# Exploring a minibinder's interface with a reverse transcriptase

The starting design is a 63-residue, three-helix minibinder that rests mainly against helices of its target, a reverse transcriptase from Enterobacteriaceae (possibly a single domain). Its acidic side chains meet the target's arginines and lysines, while leucines and phenylalanines pack nearby. All structures and binding outcomes here come from computation, not measurement.

Target: MDTFKRRNVATSFSFLGYDFKVRTLKNFKGELYRKCMPGASNAAMCKITETIKKWRIHRSTAESLLDFARRYNAIVRGWIEYYGKFWSRNFSYRLWSAMQSRLLKWMQSKYRLSNRKAQRKLALVRKQYPKLFAHWYLLRASNE

Starting binder: MYTEEELRAFFSAFFDSDFEDDDEADALLDNLDAAIDAFLDAMEDDEEQFELFAKVTREYFFE

Predicted structure:
Amino acid sequence: MDTFKRRNVATSFSFLGYDFKVRTLKNFKGELYRKCMPGASNAAMCKITETIKKWRIHRSTAESLLDFARRYNAIVRGWIEYYGKFWSRNFSYRLWSAMQSRLLKWMQSKYRLSNRKAQRKLALVRKQYPKLFAHWYLLRASNE
Amino acid sequence: MYTEEELRAFFSAFFDSDFEDDDEADALLDNLDAAIDAFLDAMEDDEEQFELFAKVTREYFFE
Repeated sequence: MDTFKRRNVATSFSFLGYDFKVRTLKNFKGELYRKCMPGASNAAMCKITETIKKWRIHRSTAESLLDFARRYNAIVRGWIEYYGKFWSRNFSYRLWSAMQSRLLKWMQSKYRLSNRKAQRKLALVRKQYPKLFAHWYLLRASNE
Repeated sequence: MYTEEELRAFFSAFFDSDFEDDDEADALLDNLDAAIDAFLDAMEDDEEQFELFAKVTREYFFE
């Protein structure tokens, strides 16, 4: 049963994401339908993103950050190495955002934190252990 | 083309979204994935737009 069809706040908020920002969502609804189209130059990235979705990192609250790093870093490094000569900023941001957003939602769920607190907690981990995750190489803060 | 206000509105909405269960979190993440794809596709070959996107992204994910 698809519970999201009946939760207007969750479904419309998630996709429209912006109960108070509806006009912004309308502006990019049309562009949203282009992603992961067959034959697009980003077909490999779409498969990577779908693979990351299947890991369900955000649901795995019994695991630690180290557990995720041990399980997924080799795979992520493999993608980075394999696509290295075609490595674009778009590819970097898409891979980075797919991994990072799931770690952030996992942090919120595991430690029952607000978004801001989860963001700060993960940023502190990154500052102390900058090589913990392979995807952290893809995007740096202003002075890293 | 997206304005700074549109980008900030989207990321604020994503990071301020509550979720009560895993299905809601899945939907939020799917929407973020789709939005990032749309932003990057719209900004292809537009360095000024990409720099704006990168600036906003760093604020919401790192700081």

Each variant makes replacements in the best design so far and is compared with it.

## Phe14 to Leu, Asp26 to Pro, Ala54 to Asp, Phe61 to Leu

On the target, Phe14 contacts Lys105; Asp26 bonds with His58 and Arg59; Ala54 touches Tyr93; and Phe61 meets Trp96, Gln100, Ser101 and Leu104. What happens when all four change?

The combination is predicted to impair binding greatly. No reliable pose emerges. Proline may disrupt the second helix, but no single replacement can be blamed.

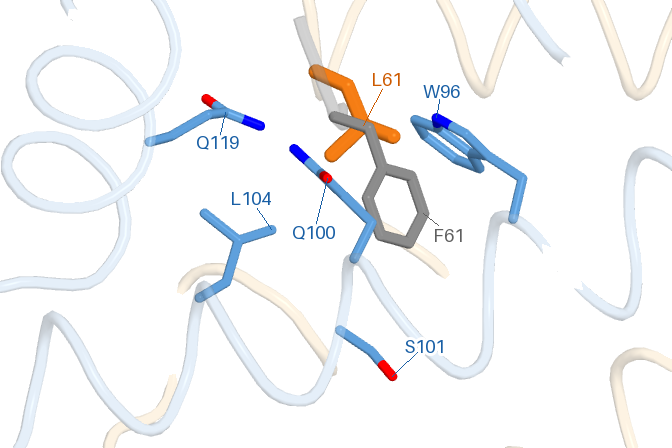
Phe61 (gray) to Leu (orange), overlaid on the earlier pose, with target Trp96, Gln100 and Leu104 in blue. Throughout, dashed lines are the polar contacts of just the one model drawn; only those that persist from model to model count as bonds in the text.

## Leu32 to Phe

Leu32 only grazes target Ser101. How does phenylalanine compare?

It is predicted to improve binding and is kept. The ring packs against Ser101, probably filling spare room, and the pose shifts to bring binder Leu28 against target Lys105.

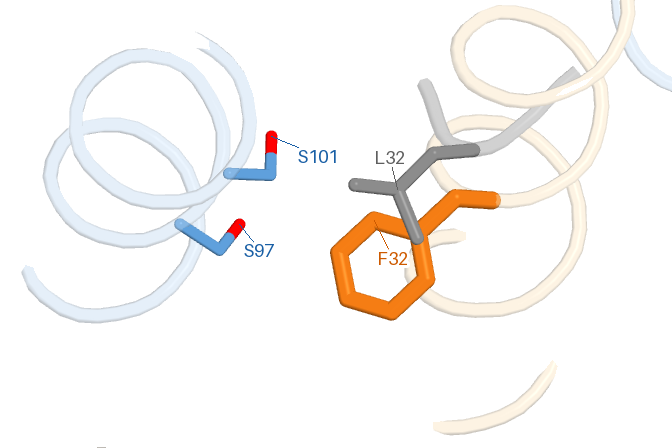
Leu32 to Phe, beside target Ser97 and Ser101.

## Arg58 to Glu

Arg58 hydrogen-bonds to the target's Arg140 backbone and rests on its Ala141 and Ser142. What does reversing the charge do?

The result is a predicted loss. Glutamate bonds to target Tyr93 instead. Shorter and unable to donate a hydrogen bond, it likely cannot hold the target loop.

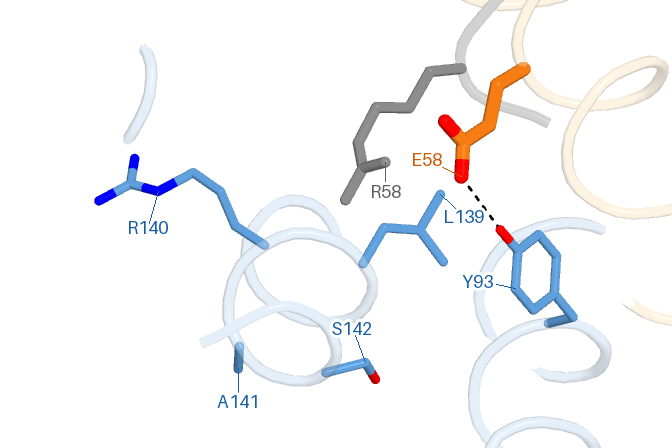
Arg58 to Glu, with target Tyr93, Arg140, Ala141 and Ser142.

## Phe15 to Thr

Binder Phe15 lies against target Leu104, Asn115 and Gln119, with a backbone hydrogen bond to Asn115. How does threonine fare?

It is expected to reduce affinity. Of those contacts, only packing with Asn115 remains, suggesting that a small polar side chain cannot span this patch.

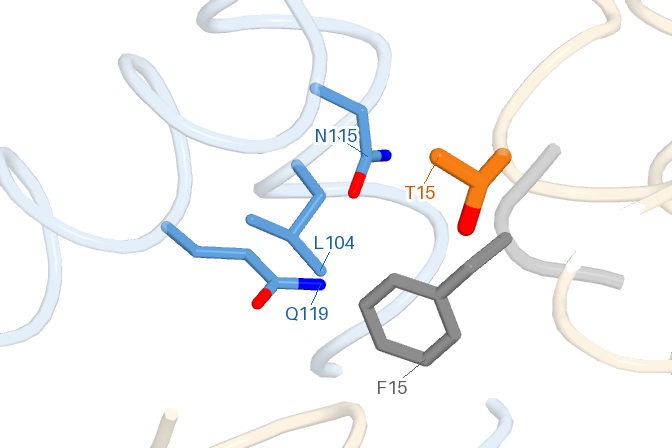
Phe15 to Thr, near target Leu104, Asn115 and Gln119.

## Ala13 to Gly

Ala13 lightly touches target Leu16. What if its methyl group goes?

This is predicted to diminish binding. Glycine brushes target Phe20, and binder Leu28 leaves target Lys105. Glycine's flexibility may destabilize the first helix.

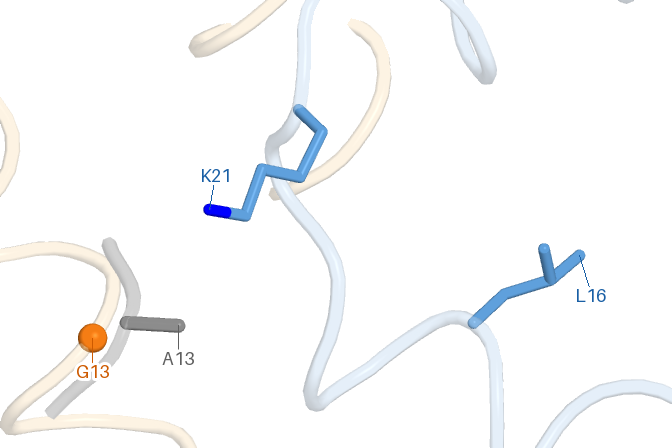
Ala13 to Gly, with target Leu16 and Lys21.

## Leu40 to Ile

Leu40 sits against target Asn90, Tyr93 and Arg94. Does different branching matter?

Predicted binding is about the same, so leucine stays. Isoleucine loses Tyr93, but new contacts, including a hydrogen bond from binder Arg58 to that tyrosine, may compensate.

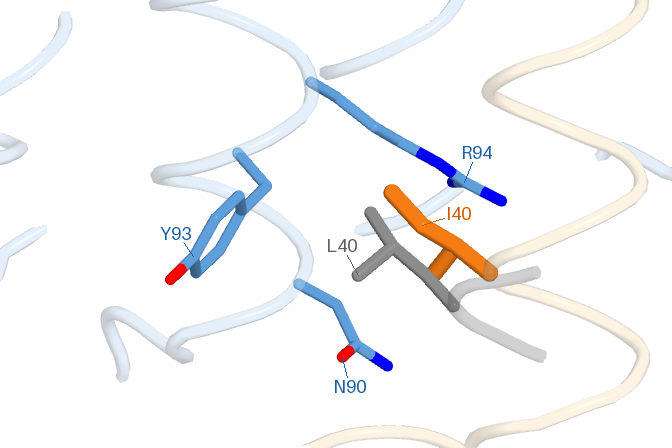
Leu40 to Ile, beside target Asn90, Tyr93 and Arg94.

## Tyr60 to Arg

Tyr60 makes only faint contact with target Gln119. What does arginine bring?

It brings a large predicted loss. Arginine hydrogen-bonds to target Asn115, while binder Phe61 loses its backbone bond to Gln119. Positive charge may suit this basic surface poorly, but the contacts hardly explain so large an effect.

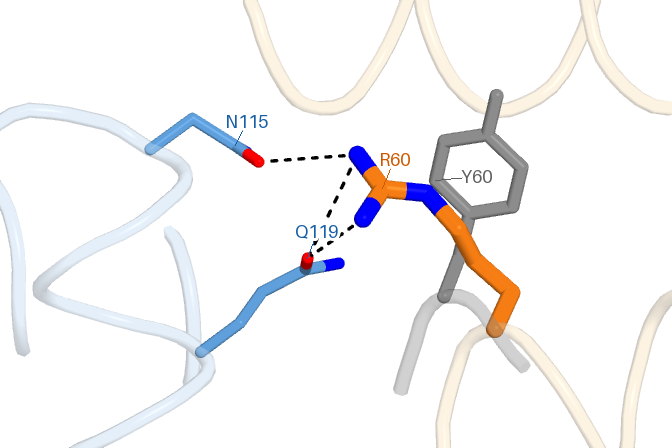
Tyr60 to Arg, near target Asn115 and Gln119.

## Leu29 to Gln

Leu29 nestles among target His58, Ser101, Arg102 and Lys105. How does an amide do among these polar neighbors?

It is predicted to impair binding severely. Glutamine hydrogen-bonds to Ser101 and still touches Arg102, but loses His58 and Lys105. The site probably favors nonpolar packing against the histidine ring and the carbon stems of the basic side chains.

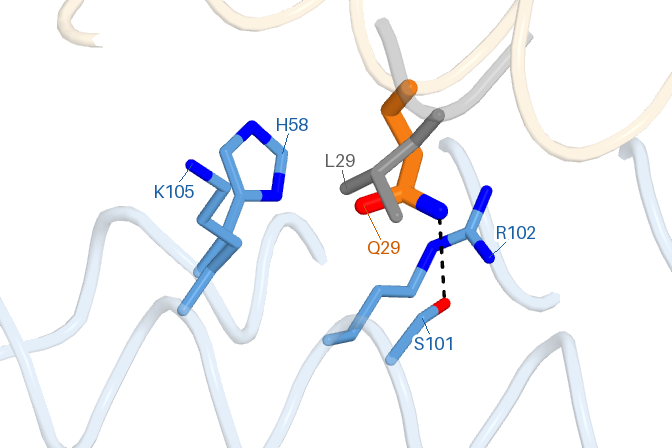
Leu29 to Gln, among target His58, Ser101, Arg102 and Lys105.

## Leu28 to Val

Leu28 leans on target Lys105. What follows from shortening it?

Expected affinity hardly moves, and leucine is retained. Valine makes no lasting target contact, so this interaction appears dispensable.

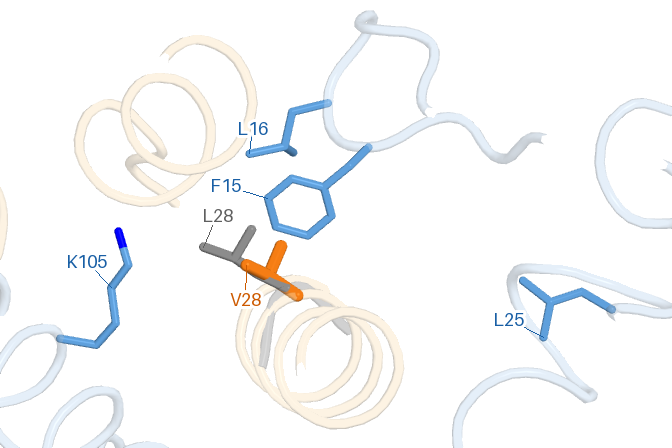
Leu28 to Val, with target Phe15, Leu16, Leu25 and Lys105.

## Phe61 to Trp

Phe61 now touches target Trp96 and Gln100, and its backbone bonds to target Gln119. What does a larger ring do?

Tryptophan is expected to enhance affinity and is carried forward. It keeps Trp96 and Gln100 and reaches target Ser101 and Leu104, likely filling the site more completely. The backbone bond to Gln119 passes to binder Tyr60.

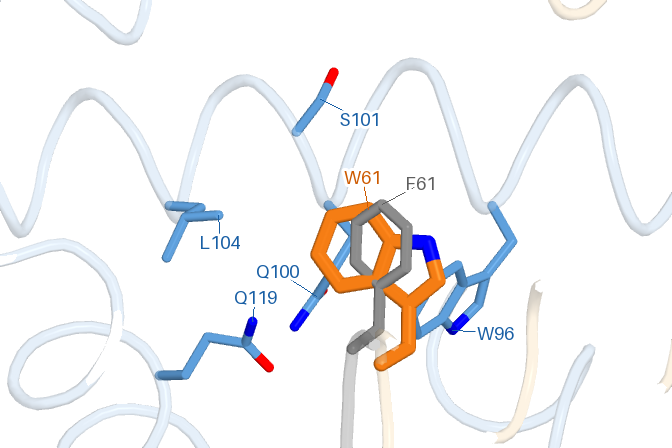
Phe61 to Trp, among target Trp96, Gln100, Ser101 and Leu104.

## Glu6 to Ala, Phe15 to Leu, Phe19 to Tyr, Ala35 to Leu

On the target, Glu6 pairs with Arg23; Phe15 covers Leu104, Asn115 and Gln119; Phe19 meets Lys105; and Ala35 touches Phe20. How do these binder replacements fare together?

They are predicted to diminish binding sharply, and the binder cannot be placed with confidence. Losing a salt bridge and the Phe15 ring could contribute, though the effects cannot be separated.

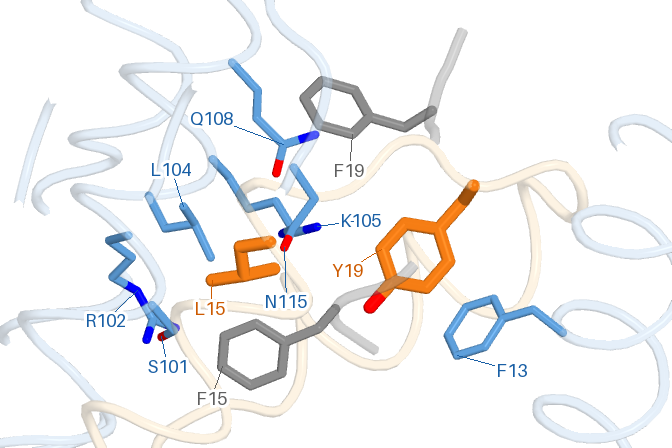
Phe15 to Leu and Phe19 to Tyr, overlaid on the earlier pose, near target Leu104, Lys105 and Asn115.

## Asp33 to Asn

Asp33 touches target Thr49 and forms a salt bridge with target Arg102. Does its charge matter?

Predicted binding stays level, and aspartate remains. Asparagine hydrogen-bonds to target Ser97, Ser101 and the Ala98 backbone, while binder Asp30 takes up Arg102, plausibly balancing the exchange.

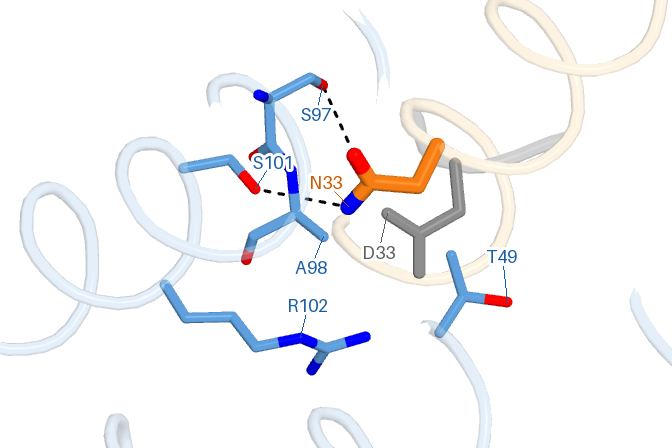
Asp33 to Asn, with target Ser97, Ala98, Ser101 and Arg102.

## Asp23 to Tyr

Asp23 forms a salt bridge with target Arg59. What if an aromatic ring takes its place?

Little change in affinity is expected, and the variant is set aside. Tyrosine only skims Arg59, but binder Asp26 also pairs with that arginine and may suffice.

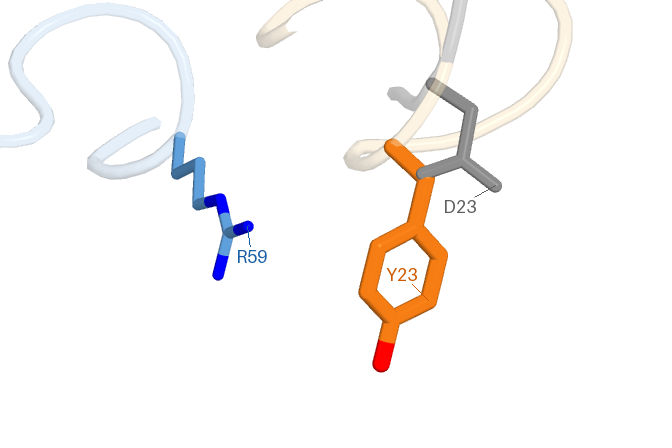
Asp23 to Tyr, beside target Arg59.

## Asp33 to Gln

Asp33 still contacts target Thr49 and Arg102. How does a longer amide compare?

Binding is predicted to be much the same, so aspartate stays. Glutamine keeps Thr49 and bonds to target Ser97 and the Ala98 backbone. New salt bridges, from binder Asp30 and Asp41 to target Arg102 and Arg94 respectively, may offset the lost one.

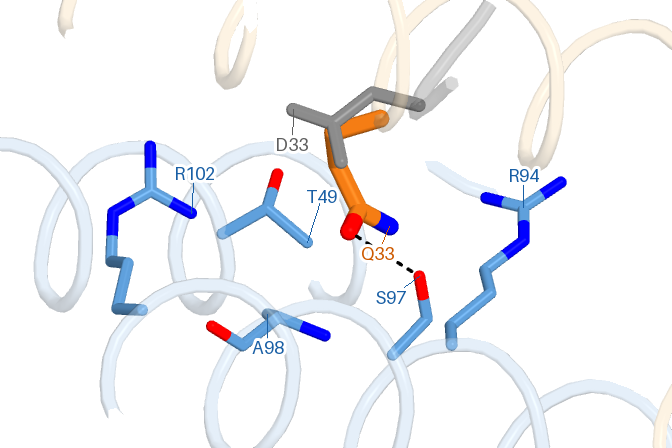
Asp33 to Gln, with target Thr49, Ser97, Ala98 and Arg102.

## Tyr2 to Phe, Phe10 to Met, Ala27 to Glu, Ala38 to Glu

Tyr2 and Ala27 have no persistent target contact, Phe10 rests on target Phe20, and Ala38 grazes target Lys35. What comes of replacing them together?

The set is predicted to boost binding, and all four are kept. Met10 brushes target Phe13 and Phe20, while the others make no stable contact. Added negative charge may complement the basic target, but the contacts do not explain the result or single out a replacement.

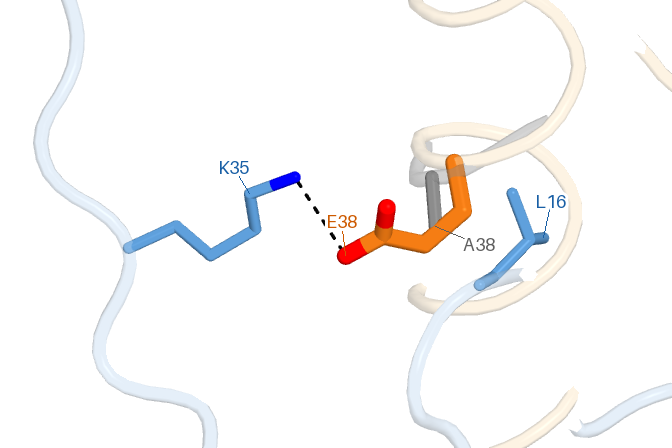
Ala38 to Glu, with target Leu16 and Lys35.

## Ala34 to Leu

Ala34 now has no consistent partner on the target. Does extra bulk make a difference?

Expected affinity is essentially unchanged, and alanine stays. Leucine finds no steady partner either, which is probably why.

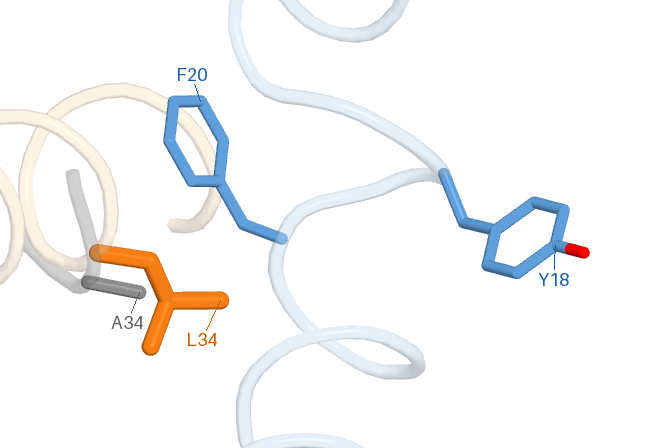
Ala34 to Leu, with target Tyr18 and Phe20.

## Asn31 to Trp

Asn31 just reaches target Tyr18 and Leu25. What does tryptophan do here?

There is no clear predicted gain or loss, so asparagine remains. Tryptophan packs against target Phe20 and Lys21, but binder Phe19 slips off target Ser109, perhaps canceling any benefit.

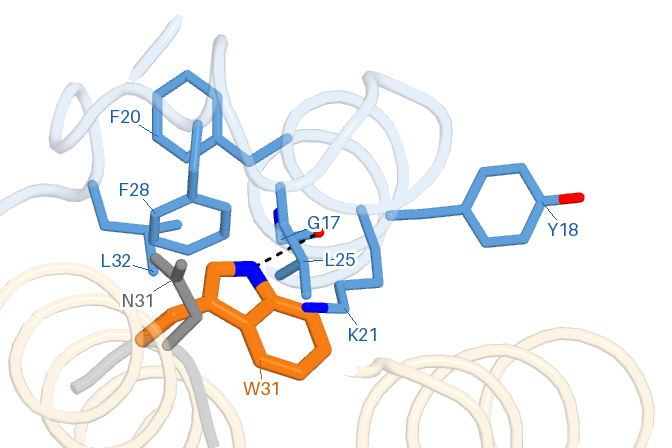
Asn31 to Trp, near target Tyr18, Phe20, Lys21 and Leu25.

## The resulting design

The best design overall carries Leu32 to Phe, Phe61 to Trp, Tyr2 to Phe, Phe10 to Met, Ala27 to Glu and Ala38 to Glu. It shows a large predicted gain over the start, with a confidently modeled interface.

Final binder: MFTEEELRAMFSAFFDSDFEDDDEADELLDNFDAAIDEFLDAMEDDEEQFELFAKVTREYWFE

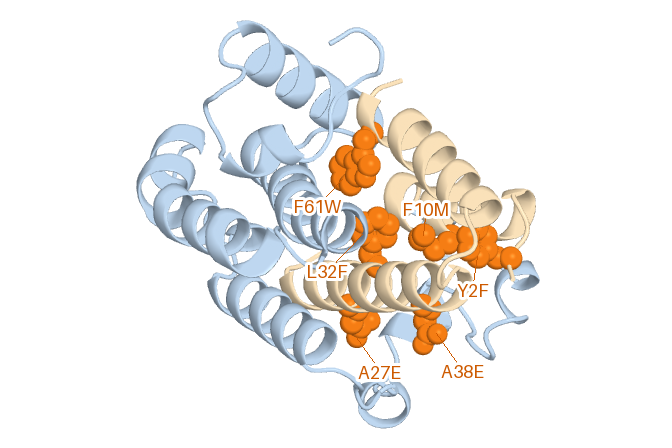
The final complex, with the target pale blue, the binder pale orange and the replaced side chains as orange spheres.

## What this target wants

The predictions favor nonpolar packing along the target helix that runs through Tyr93, Trp96, Ser101 and Lys105. On the binder, that means leucine at 29 and large aromatics at 15, 32 and 61, with leucine or isoleucine at 40. They also favor arginine over glutamate at 58, where it reaches the target loop around Arg140.

Around this core, acidic binder residues pair with target Lys53, Arg59, Arg89, Arg94 and Arg102, although the charge at binder position 23 or 33 can go with little predicted effect. Extra bulk at 31 or 34 offers no clear advantage. The predictions argue against polar replacements at 15 and 29, glycine at 13 and arginine at 60. At both 29 and 60, a new hydrogen bond accompanies a large predicted loss, so weigh each added contact against what it displaces.